User: The target is a ubiquitin-like domain-containing protein from Nepetoideae: MEGRATTSGKSRLDQPLQHKTVVAIKSQDGDTAYYRVEREKKIGVLLSIYCKGRNIKKSDVTFIHDGVRIQPTKTFIQLGIKDGDEIDAMVHQNGGGYLC

The starting antibody Fv is: VH: DVQLQESGPSLVKPSQTLSLTCSVTGDSIEDALNSWIRKFPGNRLEYMGYVLDPRLFHYNPSLKSRISITRDTSKNQYYLDLNSVTTEDTATYYCANGILEYWGQGTLVTVSA VL: DIVLTQSPATLSVTPGNSVSLSCRASQSIGSRLHWYQQKSHESPRLLIKYASTRLSGIPSRFSGSGSGTDFTLSINSVETEDFGMYFCQQNYKLPYTFGGGTKLEIK

In silico complex, binder last:
């Protein structure tokens, strides 16, 4: 068997996929980062890349799409995120003085 | 599918606390931004703030710490408390969800002696 | 705070004609501009999100354009049910803000 996955005669396994999508992550101050993603992938990987790139702990930020918290285990397809969509990165307000 | 309904008093005296409830049906409030907006006489809209959870909330600085927005996911409700009201707080109050795609019908609150 | 300036304040139009409503932001907000319609005694209704994306159920005669600081809501062939208030709103930076509104009324 060759090093390529040539099973069941499905040649599409060897073709480039047309699933690339550009997604933005925007911080509360307007700073925006752009990412090319595969829509079939779980979004959690992108969110981790963003946090590492900004030196932010994942536990200190919530990601929002169209006003709804993103579940990191969902794919971009499952979340309905399309090319050109923006995700909000919203840093938590830690501090006992005004937490409800 | 998603429906919001404000409830609370229609008349509040100056210096009292205005307290409103937003009841939501058709979806859970747990993962959506839960917002309050008000419309003053003369058609001016003001975004008052939101809550998602105890660590993620925002209040418009114009309200000078008089505002609190809280939620109860077990009742699928969220709440507005506005302290020390004056006649300038007379407005129609709306709850809205998400990117403000779903709105309640609004409730007029008059602040008058 | 980001100020959204809507013009004109009032726009009188005969049904069947087309109109454009302006919203200008005090600083660049990208495409983070949303348009609402509010008729008398009703709640605001979201028409256009992110400057140009029409929500499901909104008639195709409504369209939005612009980015940065200058935004336009266009209504092609105004119908009698279109009269009312129109507001723009930004969610680029907290606090989120609304424009002062444009009243669309029958000429």
């Amino acid at each position: 068997m060759e090093g390529r996955a040539t099973t069941s005669g499905k040649s599409r396994l060897d073709q480039p996929l047309q699933h690339k999508t550009v997604v933005a992550i925007k911080s509360q101050d307007g700073d925006t980062a752009y990412y090319r993603v595969e829509r079939e992938k779980k979004i959690g990987v992108l969110l981790s890349i963003y946090c590492k790139g900004r030196n932010i702990k994942k536990s200190d930020v919530t990601f929002i799409h169209d006003g709804v918290r993103i579940q990191p285990t969902k794919t971009f397809i499952q979340l309905g995120i399309k090319d050109g969509d923006e995700i909000d990165a919203m840093v938590h307000q830690n501090g006992g003085g005004y937490l409800c | 599918d998603v429906q919001l309904q404000e409830s609370g008093p229609s008349l509040v005296k100056p210096s009292q606390t205005l307290s409103l409830t937003c009841s939501v049906t058709g979806d859970s409030i747990e993962d959506a931004l839960n917002s309050w907006i008000r419309k003053f006489p003369g058609n001016r809209l003001e975004y008052m703030g939101y809550v998602l959870d105890p660590r993620l909330f925002h209040y418009n600085p114009s309200l000078k710490s008089r505002i609190s927005i809280t939620r109860d996911t077990s009742k699928n409700q969220y709440y507005l408390d506005l302290n020390s009201v004056t006649t300038e707080d007379t407005a129609t109050y709306y709850c809205a969800n998400g990117i403000l795609e779903y709105w309640g019908q609004g409730t007029l609150v008059t602040v008058s002696a | 705070d980001i100020v959204l300036t809507q013009s004109p304040a009032t726009l009188s139009v005969t049904p069947g004609n087309s109109v454009s409503l302006s919203c200008r932001a005090s600083q660049s907000i990208g495409s983070r501009l949303h348009w609402y319609q509010q008729k008398s005694h009703e709640s605001p209704r979201l028409l256009i999100k992110y400057a140009s994306t029409r929500l499901s159920g909104i008639p195709s005669r409504f369209s939005g354009s612009g980015s940065g600081t200058d935004f336009t809501l266009s209504i092609n062939s105004v119908e009698t049910e279109d009269f009312g208030m129109y507001f723009c709103q930004q969610n680029y930076k907290l606090p989120y803000t609304f424009g002062g509104g444009t009243k669309l009324e029958i000429k």

Reply: All structures and binding effects here are computed predictions, not laboratory measurements.

User: I number each chain sequentially, with H: for heavy, L: for light and no prefix for the target. The template is the best design so far.

The first trial is H:E30→D/H:P54→I/H:R55→Y. H:E30's backbone hydrogen-bonds to R69, H:P54 has no steady contact, and H:R55 bonds to S59, H92 and Q93. What happens to binding?

Reply: Predicted binding stays put, so the template stands. H:D30 keeps the backbone bond, H:I54 finds no partner, and H:Y55 only packs against H92, suggesting that the arginine's bonds are dispensable.

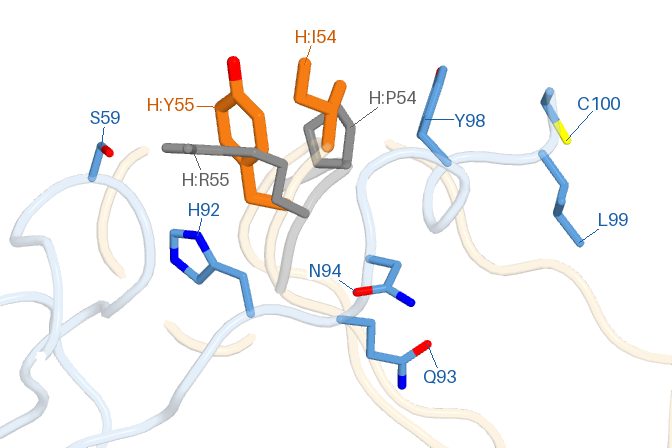
H:R55→Y and H:P54→I near S59, H92 and Q93, with old side chains gray, new ones orange and target residues blue. Only one of the repeated predictions is pictured each time, with dashes for its possible hydrogen bonds; the text follows the consensus of the predictions, so the two can differ.

User: H:A32 grazes G67 and V68, H:I99 rests on D66, and L:K93 brushes Q28 and D29. Does H:A32→S/H:I99→L/L:K93→L bind more tightly or more loosely?

Reply: More tightly, in the prediction, and it becomes the template. The heavy-chain contacts persist, while L:L93 now lies against D29. That packing may help, though no substitution is tested alone.

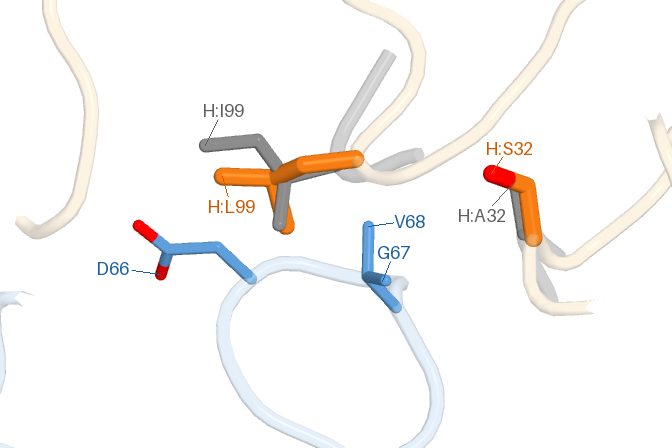
H:I99→L and H:A32→S beside D66, G67 and V68.

User: Is the interaction reinforced by H:S32→N/H:D53→E/H:G98→L? H:S32 skims G67 and V68, H:D53 salt-bridges R69, and H:G98 skims D66 and G67.

Reply: No, it is predicted to weaken. H:E53 keeps the bridge and bonds to H92, and H:L98 reaches V68, but H:L33 stops packing against G67. Added bulk may crowd this target loop.

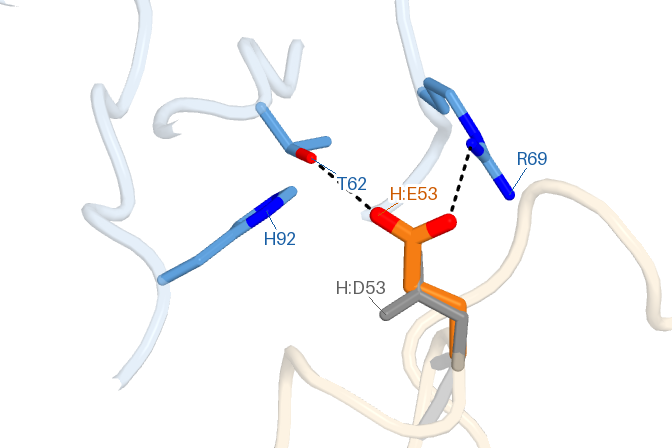
H:D53→E with T62, R69 and H92.

User: Would H:S32→Q/H:R55→W/L:R32→Y disrupt binding? H:S32 and H:R55 sit as before, while L:R32 lies against K26 and salt-bridges E86 and D88.

Reply: Yes, modelled binding falls sharply. H:Q32 remains peripheral, H:W55 keeps H92 packing and the Q93 backbone bond, and L:Y32 hydrogen-bonds to E86. Since H:R55 was replaceable earlier, the lost salt bridges are the likelier cause.

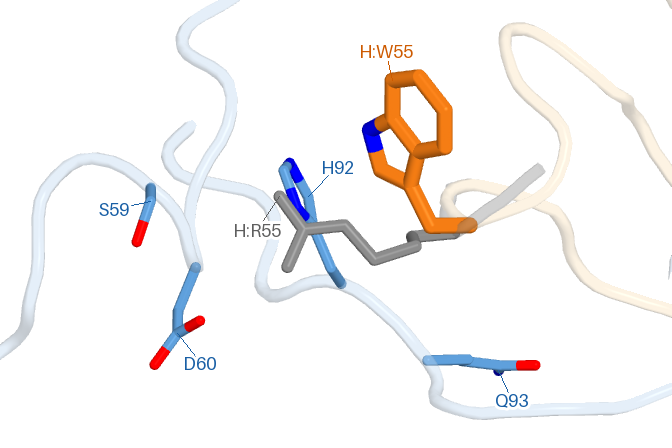
H:R55→W among S59, D60, H92 and Q93.

User: H:D31 holds R69 by backbone bonding and a salt bridge, L:R32 pairs with E86 and D88, and L:Y50 grazes D66. Is H:D31→N/L:R32→L/L:Y50→F a tighter or looser binder?

Reply: Far looser, by prediction. No reliable bound arrangement emerges, so new contacts cannot be read. Removing charges from both chains plausibly costs too much.

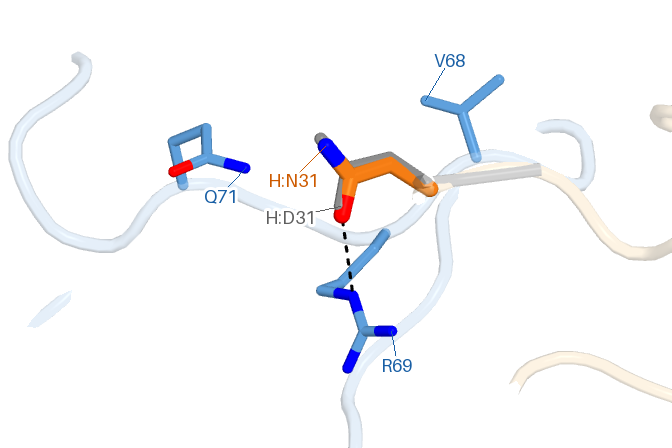
H:D31→N near V68, R69 and Q71.

User: Is H:S32→V/H:F57→Y/L:Y92→F likely to be harmful? H:S32 lightly touches G67 and V68, H:F57 rests on Q93, and L:Y92 packs against K26 and G30, its backbone bonding to K26.

Reply: No, it is predicted to help and becomes the template. H:V32 packs against V68, H:Y57 adds a backbone bond to Q93, and L:F92 keeps the tyrosine's contacts. Compact, nonpolar valine may suit V68, though credit is shared.

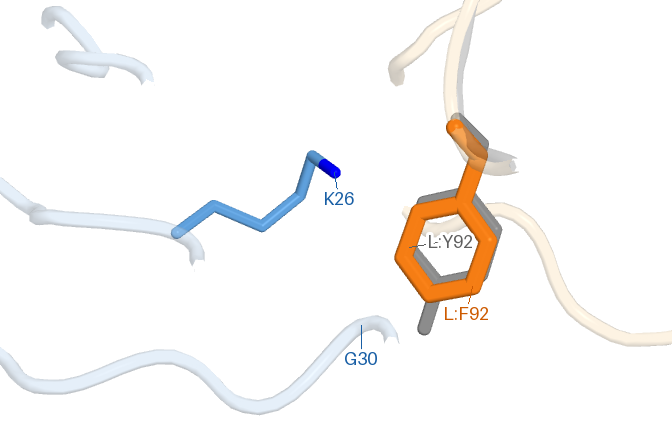
L:Y92→F beside K26 and G30.

User: Next is H:L33→Q/L:R32→H. H:L33 covers I64 and G67, backbone-bonding to the latter, and L:R32 bridges E86 and D88. What happens?

Reply: Predicted binding decreases steeply, and the complex cannot be modelled confidently. Glutamine may be too polar for I64, while shorter, mostly neutral histidine probably cannot replace arginine.

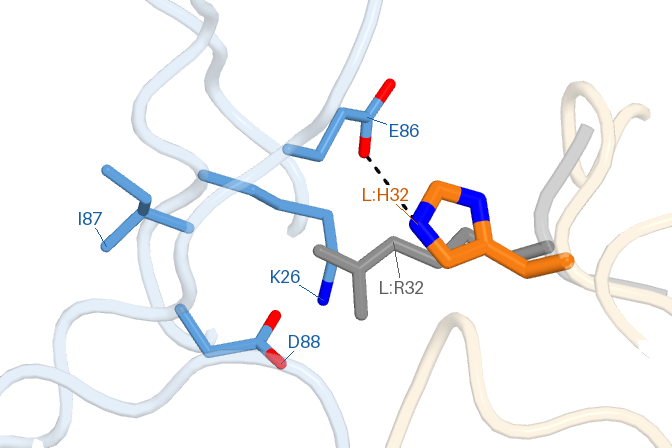
L:R32→H with K26, E86 and D88.

User: H:D31 and H:L52 both contact R69, and L:R32 sits near the like-charged K26 while bridging the acids. Does H:D31→Y/H:L52→I/L:R32→D bind more tightly or more loosely?

Reply: Much more loosely, as modelled. H:Y31 and H:I52 still touch R69, but H:D31's salt bridge is gone. L:D32 pairs with K26 yet faces E86, suggesting that the acidic residues matter more than the lysine.

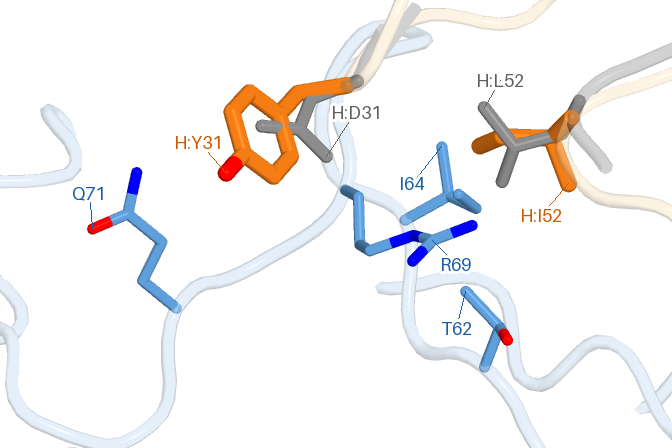
H:D31→Y and H:L52→I near I64, R69 and Q71.

User: Does H:L52→V/L:F92→Y/L:L93→F reinforce the interaction? The old residues lie against R69, K26 and G30, and D29, respectively.

Reply: No, it is expected to be badly undermined. The light-chain contacts persist, but H:V52 scarcely reaches R69. Valine may be too short, although the contacts hardly explain so large a drop.

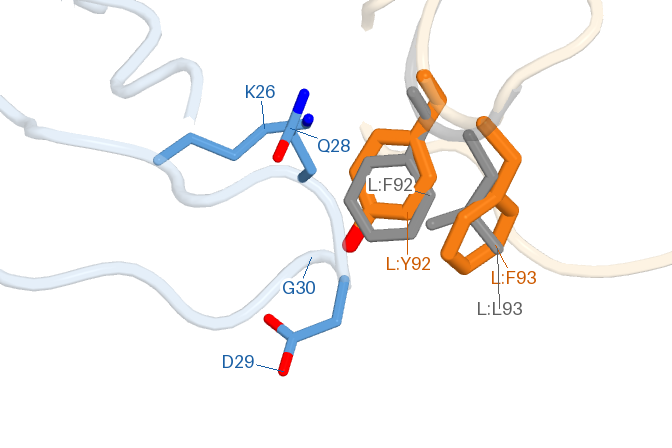
L:F92→Y and L:L93→F beside K26, D29 and G30.

User: Would H:D31→N/L:L93→R disrupt binding? H:D31 salt-bridges R69, and L:L93 rests on D29.

Reply: Yes, predicted binding weakens. H:N31 offers R69 a neutral hydrogen bond, L:R93 bonds to D29's backbone, and L:L94 meets Q28. These apparently do not repay the lost charge pair and leucine packing.

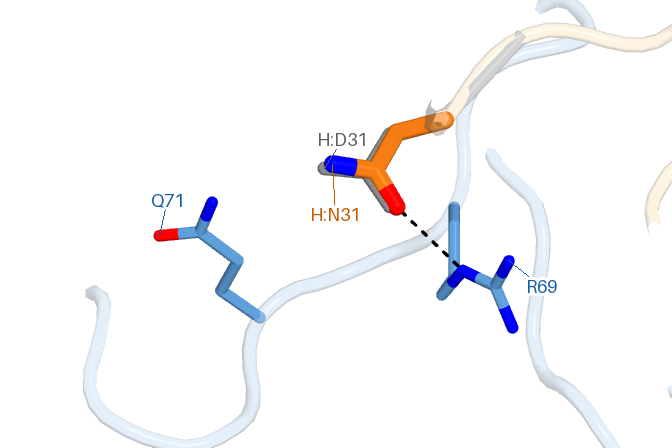
H:D31→N with R69 and Q71.

User: H:L33 covers I64 and G67, H:H58 brushes Q93, and L:F92 contacts K26 and G30. Is H:L33→I/H:H58→Y/L:F92→Y tighter or looser?

Reply: Neither; computed affinity roughly matches the template, which stays. H:I33 and L:Y92 preserve the contacts, and H:Y58 makes no lasting one. Both contacting positions seem to accept similar side chains.

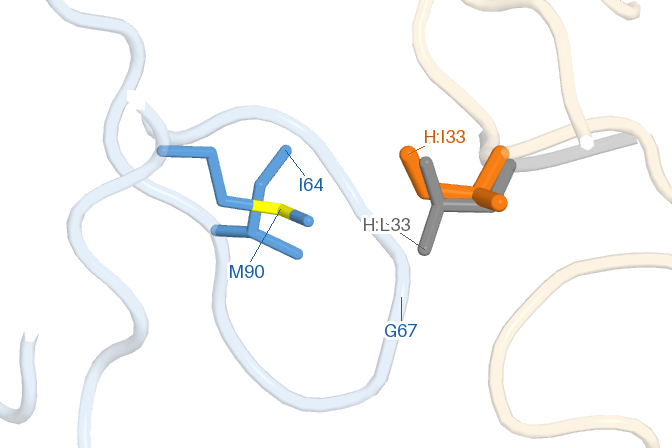
H:L33→I near I64, G67 and M90.

User: Is H:L33→M/H:P54→S likely to be harmful? H:L33 sits on I64 and G67, while H:P54 has no steady partner.

Reply: No, it is predicted to be beneficial and becomes the template. H:M33 keeps leucine's contacts, H:S54 stays clear of the target, and H:L99 gains a backbone bond to D66. Flexible methionine or the loss of proline may let the loops settle better.

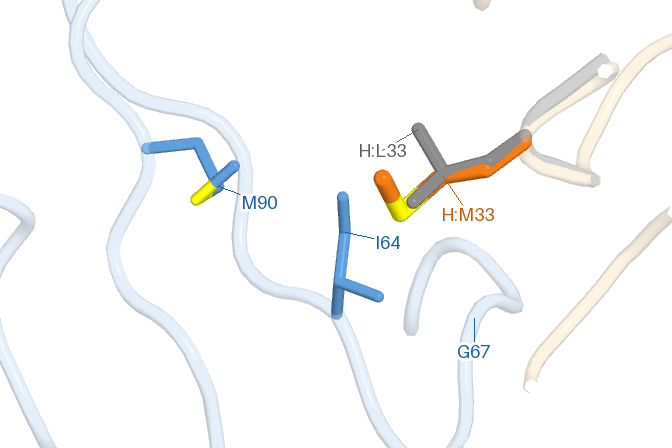
H:L33→M near I64, G67 and M90.

User: What happens with H:L99→N/L:R32→H/L:F92→Y? H:L99 holds D66, L:R32 bridges E86 and D88, and L:F92 contacts K26 and G30.

Reply: Modelled binding decreases greatly. H:N99 and L:Y92 retain their contacts, but L:H32 trades the salt bridges for hydrogen bonding to E86, and L:Y50 loses a bond to D66. Losing the arginine again looks costly.

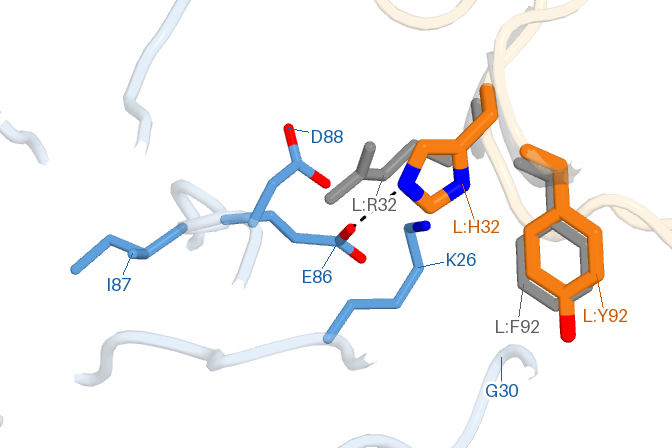
L:R32→H and L:F92→Y with K26, G30, E86 and D88.

User: H:L52 leans on R69 and H:Y57 on Q93. Does H:L52→P/H:Y57→K bind more tightly or more loosely?

Reply: More loosely, the prediction says. H:P52 touches I64 instead, H:K57 finds no steady partner, and H:E30, H:D31 and H:V32 lose contacts with R69 or V68. Leucine may help hold that neighboring loop in place.

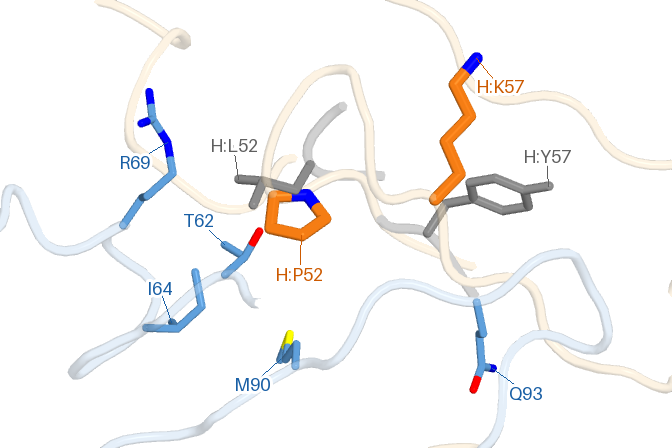
H:L52→P and H:Y57→K near I64, R69 and Q93.

User: Is the interaction reinforced by H:L52→E/H:D53→Y/H:L56→R? H:L52 packs against R69, H:D53 salt-bridges it, and H:L56 covers T62, M90 and H92.

Reply: No, it is predicted to suffer severely. The binder shifts: H:E52 bonds to T62, H:Y53 lies against T62 and R69, and H:R56 bonds to S59, T62 and H92, while H:R55 loses its S59 and H92 bonds. New polar contacts probably cannot replace the salt bridge and nonpolar packing.

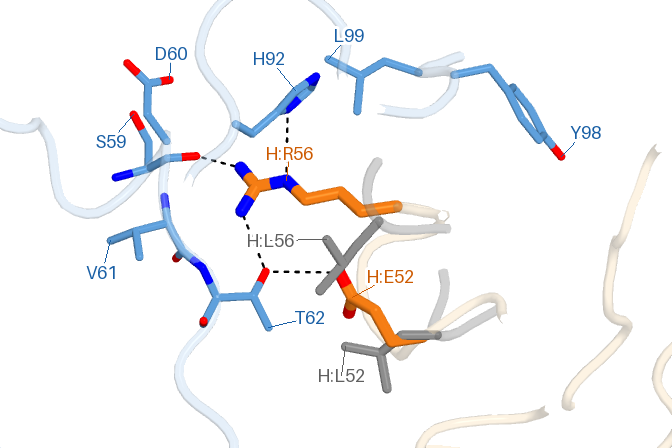
H:L56→R and H:L52→E among S59, D60, T62 and H92.

User: Which design is best overall?

Reply: The template carrying H:A32→V/H:L33→M/H:P54→S/H:F57→Y/H:I99→L/L:Y92→F/L:K93→L, predicted to bind far better than the start: VH: DVQLQESGPSLVKPSQTLSLTCSVTGDSIEDVMNSWIRKFPGNRLEYMGYVLDSRLYHYNPSLKSRISITRDTSKNQYYLDLNSVTTEDTATYYCANGLLEYWGQGTLVTVSA VL: DIVLTQSPATLSVTPGNSVSLSCRASQSIGSRLHWYQQKSHESPRLLIKYASTRLSGIPSRFSGSGSGTDFTLSINSVETEDFGMYFCQQNFLLPYTFGGGTKLEIK

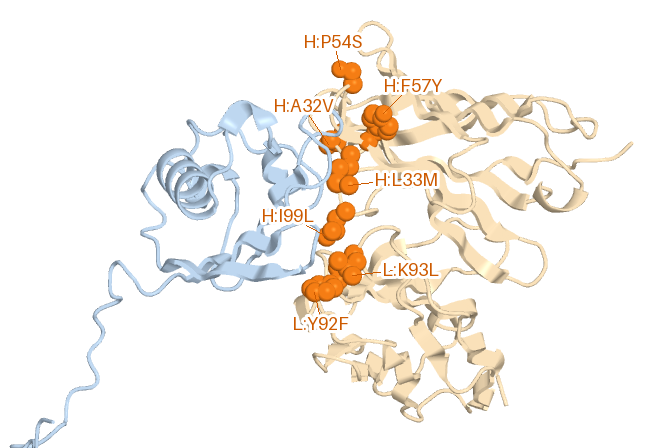
The final complex, with the target pale blue, the binder pale orange and side chains changed from the start as orange spheres.

User: What does this target want from a binder?

Reply: The predictions favor complementary charges: L:R32 for E86 and D88, H:D31 and H:D53 for R69, and L:K49 for D66, though that last residue is untested. Every design replacing L:R32 fares far worse, albeit always with other substitutions.

Around those charges, they favor nonpolar packing: H:V32 on V68, H:M33 on I64 and G67, H:L52 on R69, H:L56 on T62, M90 and H92, H:L99 on D66, and L:L93 on D29. Aromatic rings suit H:57 by Q93 and L:92 by K26 and G30, while H:54 and H:55 appear more tolerant.

They argue against removing the salt bridges, shortening H:L52, adding bulk at H:98, or making the nonpolar contacts polar, even when new hydrogen bonds appear.